# Reading a charged helical surface: an antibody on CutA1

The target is CutA1, the divalent ion tolerance protein, here from the Parcubacteria group. Every structure below is a computed model, and every verdict on binding is inferred from such models; nothing has been measured at the bench.

Target, CutA1: MVLVSVTFPTMSEARRFSKKLVRQRLAACVNIHPIESIYWWKGKLVHTQEAIAEAKTVNGKVSAIKRFVQKNHSDQIPAVIVTSVRDTLSSYRKWVAIETHKHARS

Starting design, VH and VL: VH: EVHLVESGGGLVQPGRSLRLSCAASGFTISSYFMHWVRQAPGKGLEWVSDIRNSRGSTGYADSVKGRFTVSRDNAKNSLYLQMNSLRGEDTAIYYCAKEELGDSEEYEYAMAVWGQGTTVTVSS VL: DIQMTQSPILLSASVGDRVTITCRASQSIVNELNWYQQRTNGSPRLLIYAASKLHSGVPSRFSGSGSGTDFTLTINSLQPDDEADYYCQQDLDLRPMTFGAGTRLEIK

Co-folded model of the target and the binder:
Amino acid sequence: MVLVSVTFPTMSEARRFSKKLVRQRLAACVNIHPIESIYWWKGKLVHTQEAIAEAKTVNGKVSAIKRFVQKNHSDQIPAVIVTSVRDTLSSYRKWVAIETHKHARS
Amino acid sequence: EVHLVESGGGLVQPGRSLRLSCAASGFTISSYFMHWVRQAPGKGLEWVSDIRNSRGSTGYADSVKGRFTVSRDNAKNSLYLQMNSLRGEDTAIYYCAKEELGDSEEYEYAMAVWGQGTTVTVSS
Amino acid sequence: DIQMTQSPILLSASVGDRVTITCRASQSIVNELNWYQQRTNGSPRLLIYAASKLHSGVPSRFSGSGSGTDFTLTINSLQPDDEADYYCQQDLDLRPMTFGAGTRLEIK
Repeated sequence: MVLVSVTFPTMSEARRFSKKLVRQRLAACVNIHPIESIYWWKGKLVHTQEAIAEAKTVNGKVSAIKRFVQKNHSDQIPAVIVTSVRDTLSSYRKWVAIETHKHARS
Repeated sequence: EVHLVESGGGLVQPGRSLRLSCAASGFTISSYFMHWVRQAPGKGLEWVSDIRNSRGSTGYADSVKGRFTVSRDNAKNSLYLQMNSLRGEDTAIYYCAKEELGDSEEYEYAMAVWGQGTTVTVSS
Repeated sequence: DIQMTQSPILLSASVGDRVTITCRASQSIVNELNWYQQRTNGSPRLLIYAASKLHSGVPSRFSGSGSGTDFTLTINSLQPDDEADYYCQQDLDLRPMTFGAGTRLEIK
């Protein structure tokens, strides 16, 4: 089981992406929350409000998620971070595996 | 009251440049994904470019990448398409279109508002 | 890129008929499909979004169905004003979005 975190400029883009991700069975669940971001960009210190989509998925879906981000994300260099899940409830791990192996449905 | 009007089309020679404009009224153009879509004579619709809300991220079809540039002027509430190195295959009607959120489903978007189009003819 | 295949290319029908236009995606697009109408010398008009959702102001004789790769636009009780070109368009992938080649509907 892995977490794939993707940062979006807005909550609306995070929601739009997350719905598509779950519908395609690329993730079992996506948690979405607003964030504040602070970073250097083109010589200026940026402080802005953004959103993060945190997908619960399996390692076999990571390449498809990255490709989908490239086709849909506003940013040219989107923040996509993959984190290995060291431990979780076995029932939750099974649920994630099951949901990501179903055929996509509307 | 939501309205889009394209302009700036014309007859141009291959290799030349042209700038299309799309004037928006009844909404703030920078709050929505905006698109350019073209239609060659007797052919179907082809997506050309977008510019997005918030940061103004831009995207292009492979057929125009490196030659066309989409931009907007928020003060004039207008969208632009700068077309360089024009080719015969760029001959088309060019439409601007606005995405809208559908009212019956969360986060379902489609190109719901279209302008009348402006014609670009690339010919010697 | 996701390719969209429409059939038929040309459809001829009479007022009052029930007509069906099909669209097939080269890969699953789930329900991320829109339908547009374009009358002669007109701009595209959104009819259906999310495969089956009727856009505001579109007559209820239009309906959409399907999911995955196979989609259908149905016009019940064809009217003279329905003479037009019809396009499907996928928006699962946004860069690029892609359209079908179109179906011309002619009224006898």

Residues are numbered sequentially along each chain, not by an antibody scheme.

The starting antibody sits across a helical face of CutA1 rich in lysine and arginine, with a smaller acidic patch at its edge. On VH, the CDR-H2 loop covers that edge: R52 forms a salt bridge with target E13, R55 pairs with target E50 and D75, and S57 hydrogen-bonds to the backbone of target S74. The acidic CDR-H3 loop faces the basic helix, where E99 pairs with target R16 and E108 with target K19 and R23, while Y107 and Y109 pack on target R15 and R16. On VL, E32 in CDR-L1 pairs with target R23. In CDR-L3, L92 packs on target Q24 and F68, and the backbones of L94 and R95 hydrogen-bond with the backbone of target K71.

Each mutant below is compared with the template, meaning the best design so far.

## VH N53K

What is modeled in this case is VH N53K, and it appears to impair predicted binding to the target severely. The template stays as it is. N53 lies in CDR-H2, where its side chain only grazes target E13. The mutation replaces a neutral side chain with a long, positive one. Lysine could in principle pair with that glutamate, but the model finds no reliable placement for the mutant, so no new contacts can be read. The known contacts do not explain the size of the loss.

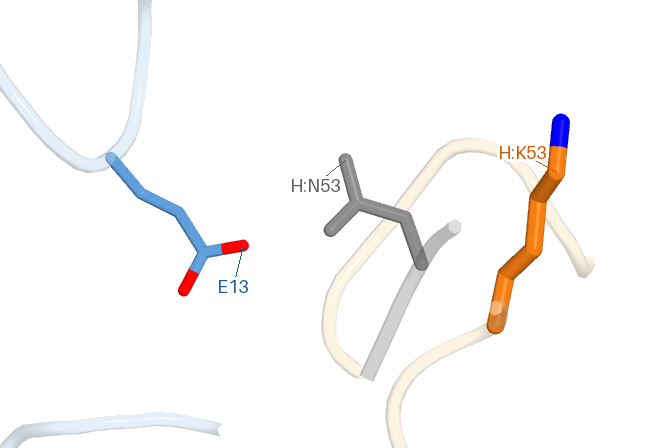
VH N53K in close-up, laid onto the earlier design's pose, with the old side chain gray, the new one orange and target residue E13 blue. Each close-up shows one of several predicted models, with close polar atoms joined by dashes; the description keeps to bonds found in a majority of the models.

## VH R55Y with VL R95D

In the model, VH R55Y together with VL R95D renders the binder far less sticky toward the target, and the template is kept. In CDR-H2, R55 packs on target P9 and forms salt bridges with target E50 and D75. In CDR-L3, R95 joins its backbone to that of target K71. The double mutant has no dependable docked position. A likely contributor is the charge lost at VH 55, since tyrosine cannot form a salt bridge with the two acids, but the pair of mutations is not separated here.

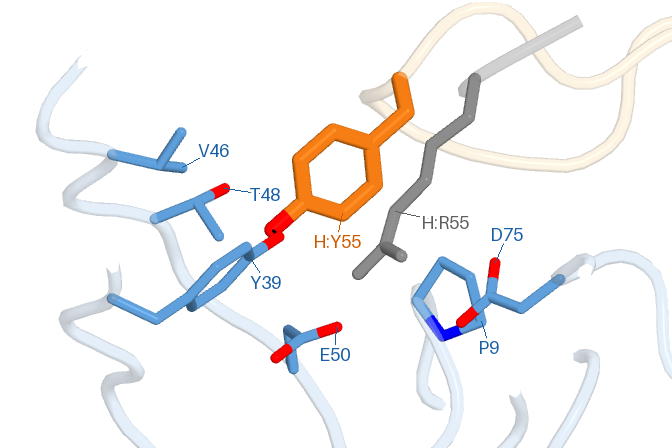
VH R55Y in close-up, with target residues P9, Y39, V46, T48, E50 and D75.

## VH S54K with VH Y107F

Swap in VH S54K and VH Y107F and the binder ends up, by prediction, a stronger binder. This mutant becomes the new template. S54, in CDR-H2, lies lightly against target P9, T10 and E13. K54 reaches further: its side chain hydrogen-bonds to the backbone of target P9 and Q49 and packs on P9 and T10. In CDR-H3, F107 keeps the packing on target R15 that Y107 had, without the hydroxyl. Elsewhere, VL V30 gains packing on target R105. The longer side chain at VH 54 may help by adding contacts, but the gain belongs to the pair until one mutation is tested alone.

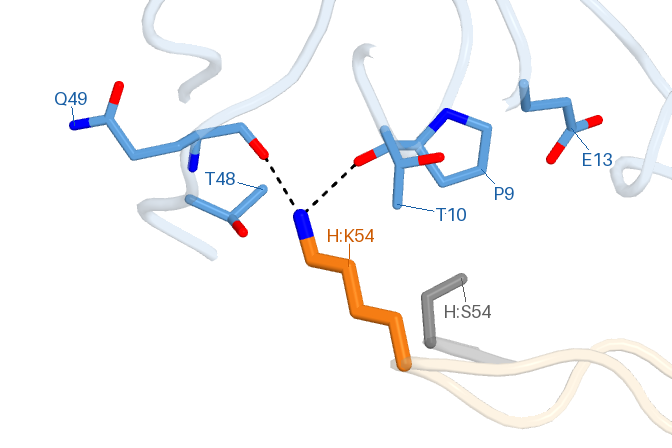
VH S54K in close-up, with target residues P9, T10, E13, T48 and Q49.

## VH F33Q with VH E105W

Engagement of the target by the VH F33Q and E105W variant wanes sharply in the prediction, and the template does not change. F33, in CDR-H1, has only a light contact with target R16, and E105, in CDR-H3, has no steady contact with CutA1 at all. The first mutation trades an aromatic ring for a polar amide; the second trades a negative charge for a large aromatic. The mutant cannot be placed with confidence. Such slight starting contacts do not account for so large a loss, nor do they show which mutation matters more.

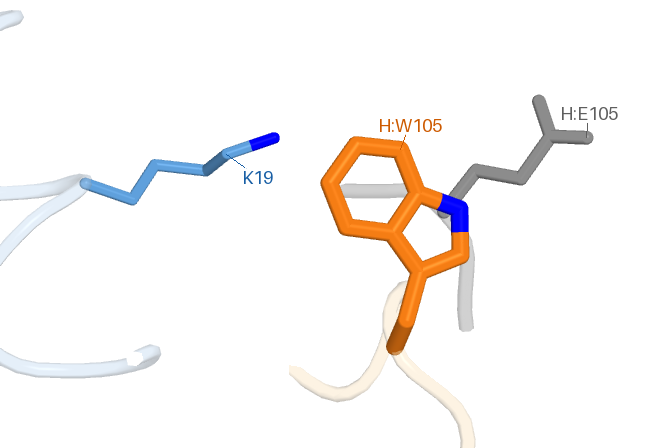
VH E105W in close-up, laid onto the earlier design's pose, with target residue K19.

## VH E106W

What is modeled in this case is VH E106W, and it appears to enhance predicted binding to the target. The mutant is carried forward as the template. E106, in CDR-H3, forms a salt bridge with target R23. W106 gives up that charge pairing and instead packs on both target K19 and R23, while VL V30 loses its packing on target R105. Being a single mutation, this one earns the result itself. The probable reason is that a broad aromatic surface can lie against two long, positively charged side chains at once.

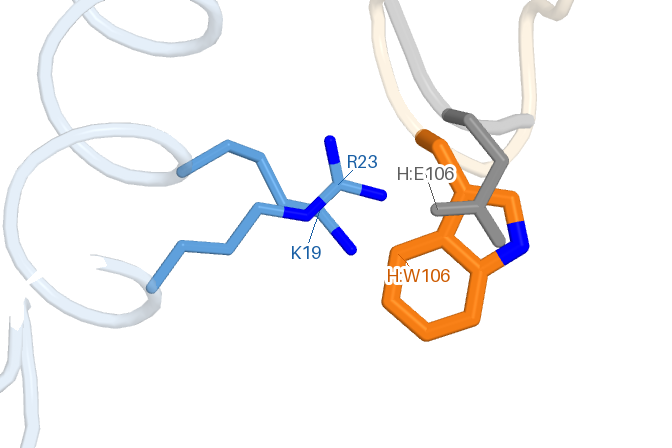
VH E106W in close-up, with target residues K19 and R23.

## VH E108D

In the model, VH E108D renders the binder no more or less sticky toward the target, and the template is retained. E108, in CDR-H3, forms a salt bridge with target R23. D108, one methylene shorter, pairs with both target K19 and R23. The negative charge survives the change, which probably explains why the prediction barely moves. The additional salt bridge brings no visible benefit.

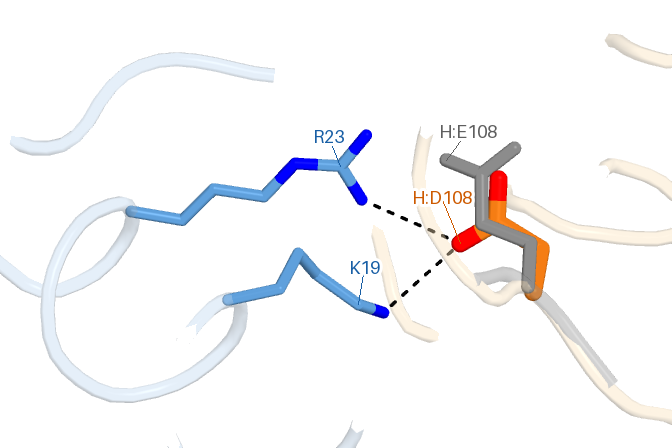
VH E108D in close-up, with target residues K19 and R23.

## VL D93E with VL L94F

Swap in VL D93E and VL L94F and the binder ends up, by prediction, a far weaker binder; the template holds. Both positions are in CDR-L3. E93 still packs on target K71, as D93 does. L94 packs on target R16 and shares a backbone-to-backbone hydrogen bond with K71; F94 packs on R16 and K20, and its backbone bonds to target N72 instead. Nearby, VL R95 loses its hydrogen bonds to the backbones of target K71 and H73, and VH R52 loses one to target S74. VH F33 gains packing on target E13 and R16, and VL N31 on R23. The extra bulk in this loop may disturb its hydrogen bonding, though the two mutations cannot be told apart.

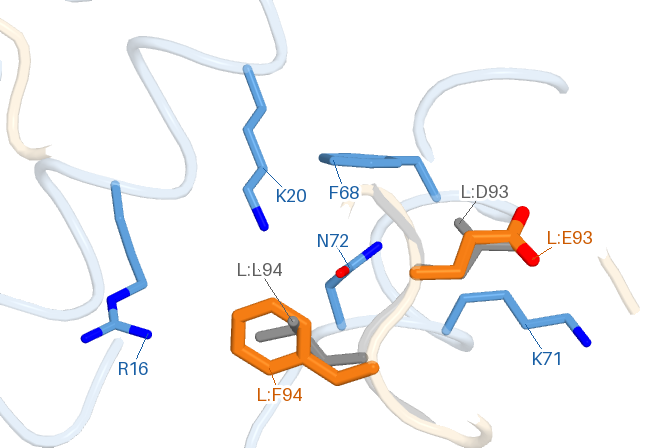
VL L94F and D93E in close-up, with target residues R16, K20, F68, K71 and N72.

## VH W106G with VL D91E

Engagement of the target by the VH W106G and VL D91E variant is predicted to wane, plainly though not drastically. The template is unchanged. In CDR-H3, W106 packs on target K19 and R23, whereas G106 has no side chain to offer and makes no steady contact. In CDR-L3, E91 keeps the backbone hydrogen bond to target K20 that D91 makes and adds a salt bridge with target R16. The lost aromatic packing plausibly outweighs the new salt bridge, in keeping with the result of VH E106W alone, but this pair does not prove it.

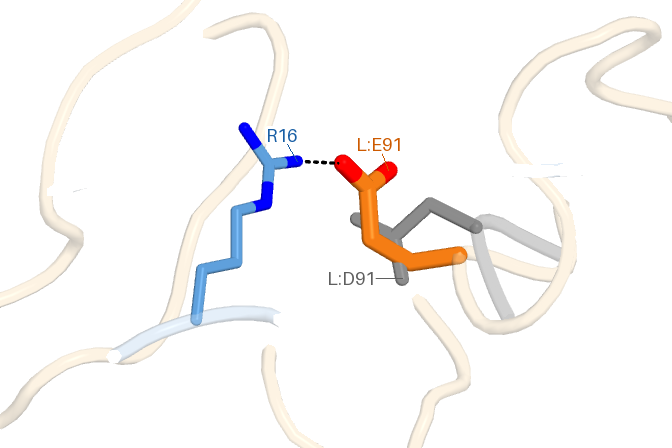
VL D91E in close-up, with target residue R16.

## VH K54S

What is modeled in this case is VH K54S, and it appears to leave predicted binding to the target essentially unaffected. The template keeps its lysine. K54 hydrogen-bonds to the backbone of target P9 and Q49 and to target T48, and packs on P9 and T10. S54 keeps only the packing on P9 and gains a hydrogen bond to target E13, while VH R55 loses one to target Y39. Flexible, exposed lysine contacts may be worth less than they look. The result also cautions against crediting the earlier S54K and Y107F gain to lysine alone.

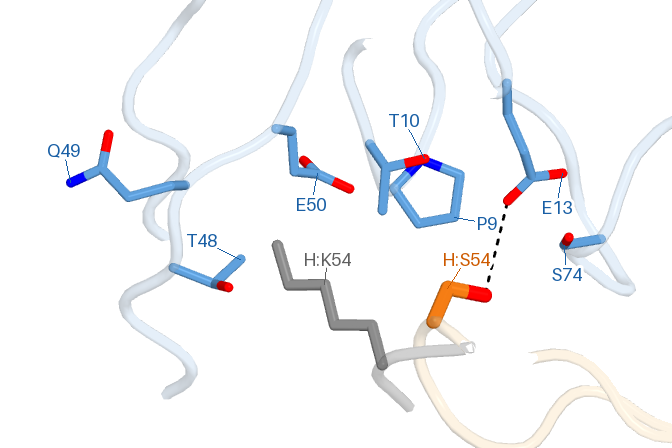
VH K54S in close-up, with target residues P9, T10, E13, T48, Q49, E50 and S74.

## VH E108D with VL N31D

In the model, VH E108D together with VL N31D renders the binder stickier toward the target, and this mutant becomes the template. In CDR-H3, E108 pairs with target R23, while D108 pairs with target K19. In CDR-L1, N31 hydrogen-bonds to target R23, and D31 turns that contact into a salt bridge. Since E108D alone changes little on the same template, the gain probably depends on N31D, either by itself or in combination: a negative charge suits an arginine better than a neutral amide does.

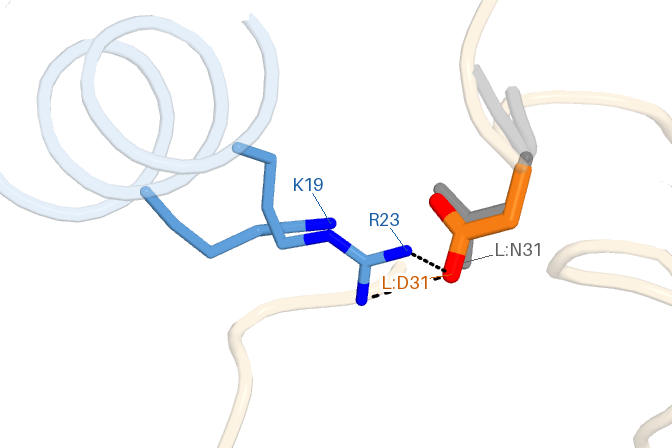
VL N31D in close-up, with target residues K19 and R23.

## VL D93G with VL L94A

Swap in VL D93G and VL L94A and the binder ends up, by prediction, a far weaker binder. The template stands. In CDR-L3, D93 packs on target K71, and L94 packs on target R16 while its backbone bonds with that of K71. The mutations strip away most of both side chains, and the mutant no longer docks in a trustworthy position. Lost side-chain packing is a reasonable suspect, shared between the two positions.

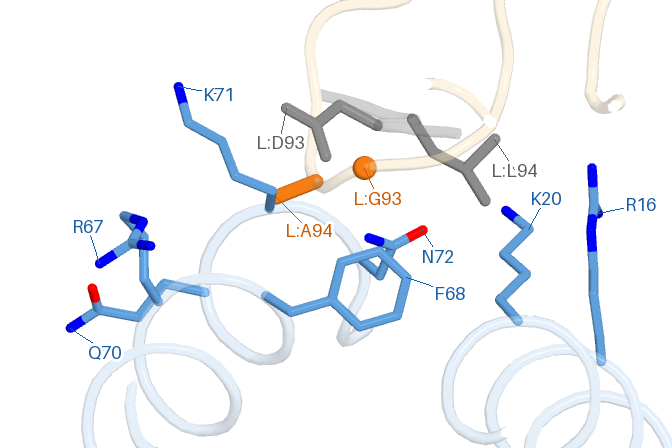
VL L94A and D93G in close-up, laid onto the earlier design's pose, with target residues R16, K20, R67, F68, Q70, K71 and N72.

## VH S57G with VH Y109L

Engagement of the target by the VH S57G and Y109L variant wanes greatly in the prediction, so the template is not replaced. S57, in CDR-H2, packs on target S74 and hydrogen-bonds to its backbone through the side chain. Y109, in CDR-H3, packs on target R16. Glycine cannot make that side-chain hydrogen bond, and leucine lacks an aromatic ring to set against the arginine. Either loss could contribute; with no settled pose for the mutant, their shares stay unknown.

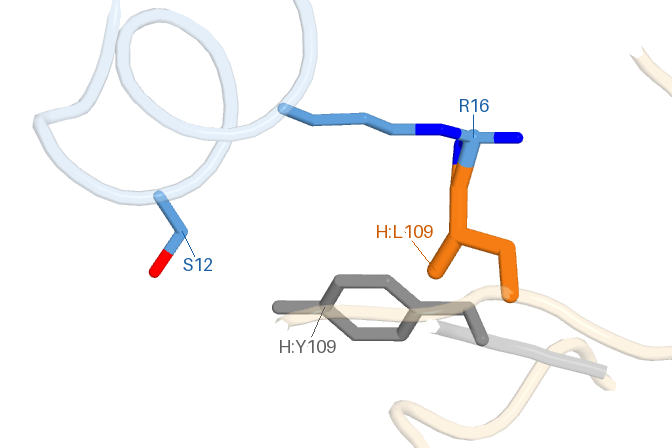
VH Y109L in close-up, with target residues S12 and R16.

## VH W106E with VH F107E

What is modeled in this case is VH W106E with VH F107E, and it appears to impair predicted binding to the target severely. The template remains in place. In this template W106 touches target K19 only lightly, and E106 does the same. F107 packs on target R15, but E107 merely brushes K19. VH D108 and VL E32 both lose their salt bridges with K19, while VL D91 gains one with target R16. More negative charge near a basic helix is evidently not enough here; the lost aromatic packing on R15 may be part of the cost.

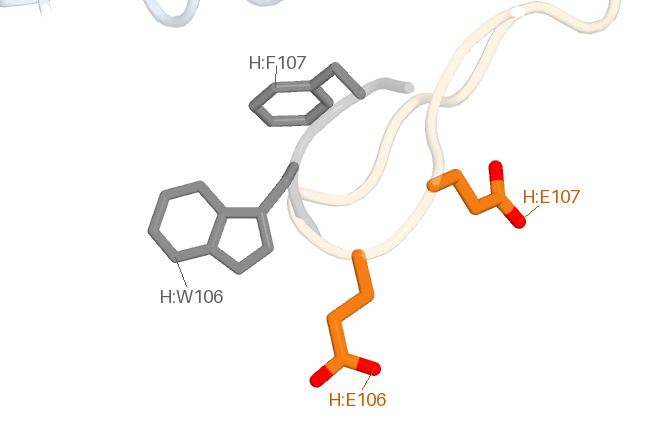
VH F107E and W106E in close-up, with the old binder laid onto the new pose and no target residue close enough to be drawn.

## VH R55D with VL P96E

In the model, VH R55D together with VL P96E renders the binder far less sticky toward the target, and the template is kept. R55 packs on target P9, hydrogen-bonds to target Y39 and pairs with target E50 and D75. Aspartate reverses the charge, so it would be expected to repel those two acids. P96, in CDR-L3, only skims target K71. The mutant has no convincing pose, and the charge reversal is the likelier culprit, though not an isolated one.

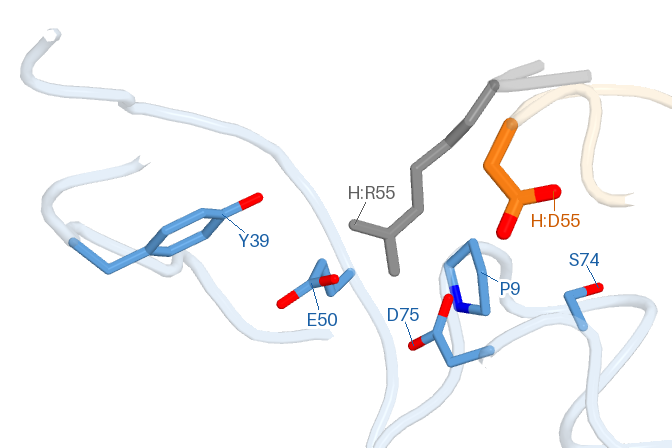
VH R55D in close-up, laid onto the earlier design's pose, with target residues P9, Y39, E50, S74 and D75.

## VL E32H with VL R95H

Swap in VL E32H and VL R95H and the binder ends up, by prediction, a far weaker binder, and the template goes unaltered. In CDR-L1, E32 forms a salt bridge with target K19 and packs on K20. In CDR-L3, the R95 side chain hydrogen-bonds to the backbone of target H73 and S74, and its backbone bonds with that of K71. Histidine at VL 32 lacks the negative charge that suits these lysines, a plausible part of the loss. No reliable pose shows what either histidine does.

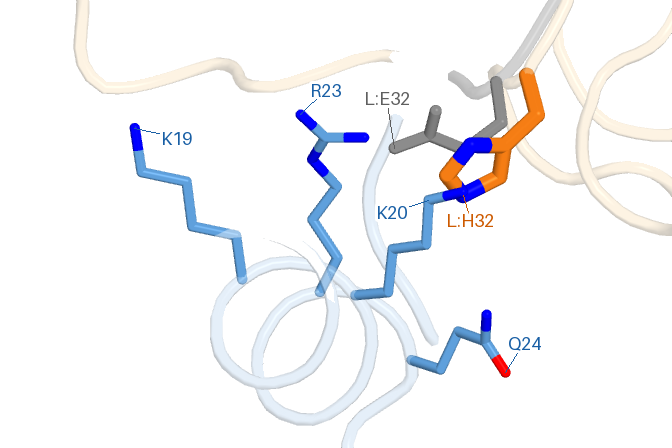
VL E32H in close-up, with target residues K19, K20, R23 and Q24.

## The final design

The best design overall is the mutant that carries VH S54K, E106W, Y107F and E108D with VL N31D. It is predicted to bind far better than the starting antibody, and its modelled interface is confident.

Final design, VH and VL: VH: EVHLVESGGGLVQPGRSLRLSCAASGFTISSYFMHWVRQAPGKGLEWVSDIRNKRGSTGYADSVKGRFTVSRDNAKNSLYLQMNSLRGEDTAIYYCAKEELGDSEWFDYAMAVWGQGTTVTVSS VL: DIQMTQSPILLSASVGDRVTITCRASQSIVDELNWYQQRTNGSPRLLIYAASKLHSGVPSRFSGSGSGTDFTLTINSLQPDDEADYYCQQDLDLRPMTFGAGTRLEIK

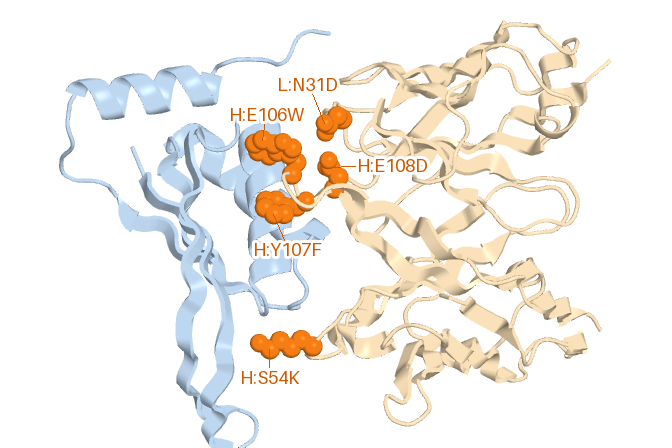
The whole final complex, with the target pale blue, the binder pale orange and the side chains that differ from the start shown as orange spheres.

## What this target wants from a binder

The predictions favor a binder that mirrors the charges of CutA1. Against the basic helix, with target K19, K20 and R23, they favor acids at VH 108, VL 31 and VL 32. Aspartate and glutamate serve about equally at VH 108; the case for acid at VL 31 and VL 32 is good but rests on paired mutations. Against the acidic patch of target E50 and D75, arginine at VH 55 looks important: both mutants that lose it fare far worse, each with a second change alongside.

Charge alone does not suffice. Tryptophan at VH 106 is the clearest single gain, and an aromatic at VH 107, over target R15, seems worth keeping. Tyrosine at VH 109 and serine at VH 57 are best left alone, although they are tested only together. In CDR-L3, aspartate at VL 93 and leucine at VL 94 tolerate neither the enlarged nor the trimmed pair, and arginine at VL 95 also appears in losing pairs only.

VH 54 is forgiving, with lysine and serine nearly equal. What the predictions advise against is lysine at VH 53, acid in place of the aromatics at VH 106 and 107, and loss of the arginine at VH 55. VH F33 and E105 also merit caution, for reasons the contacts do not reveal.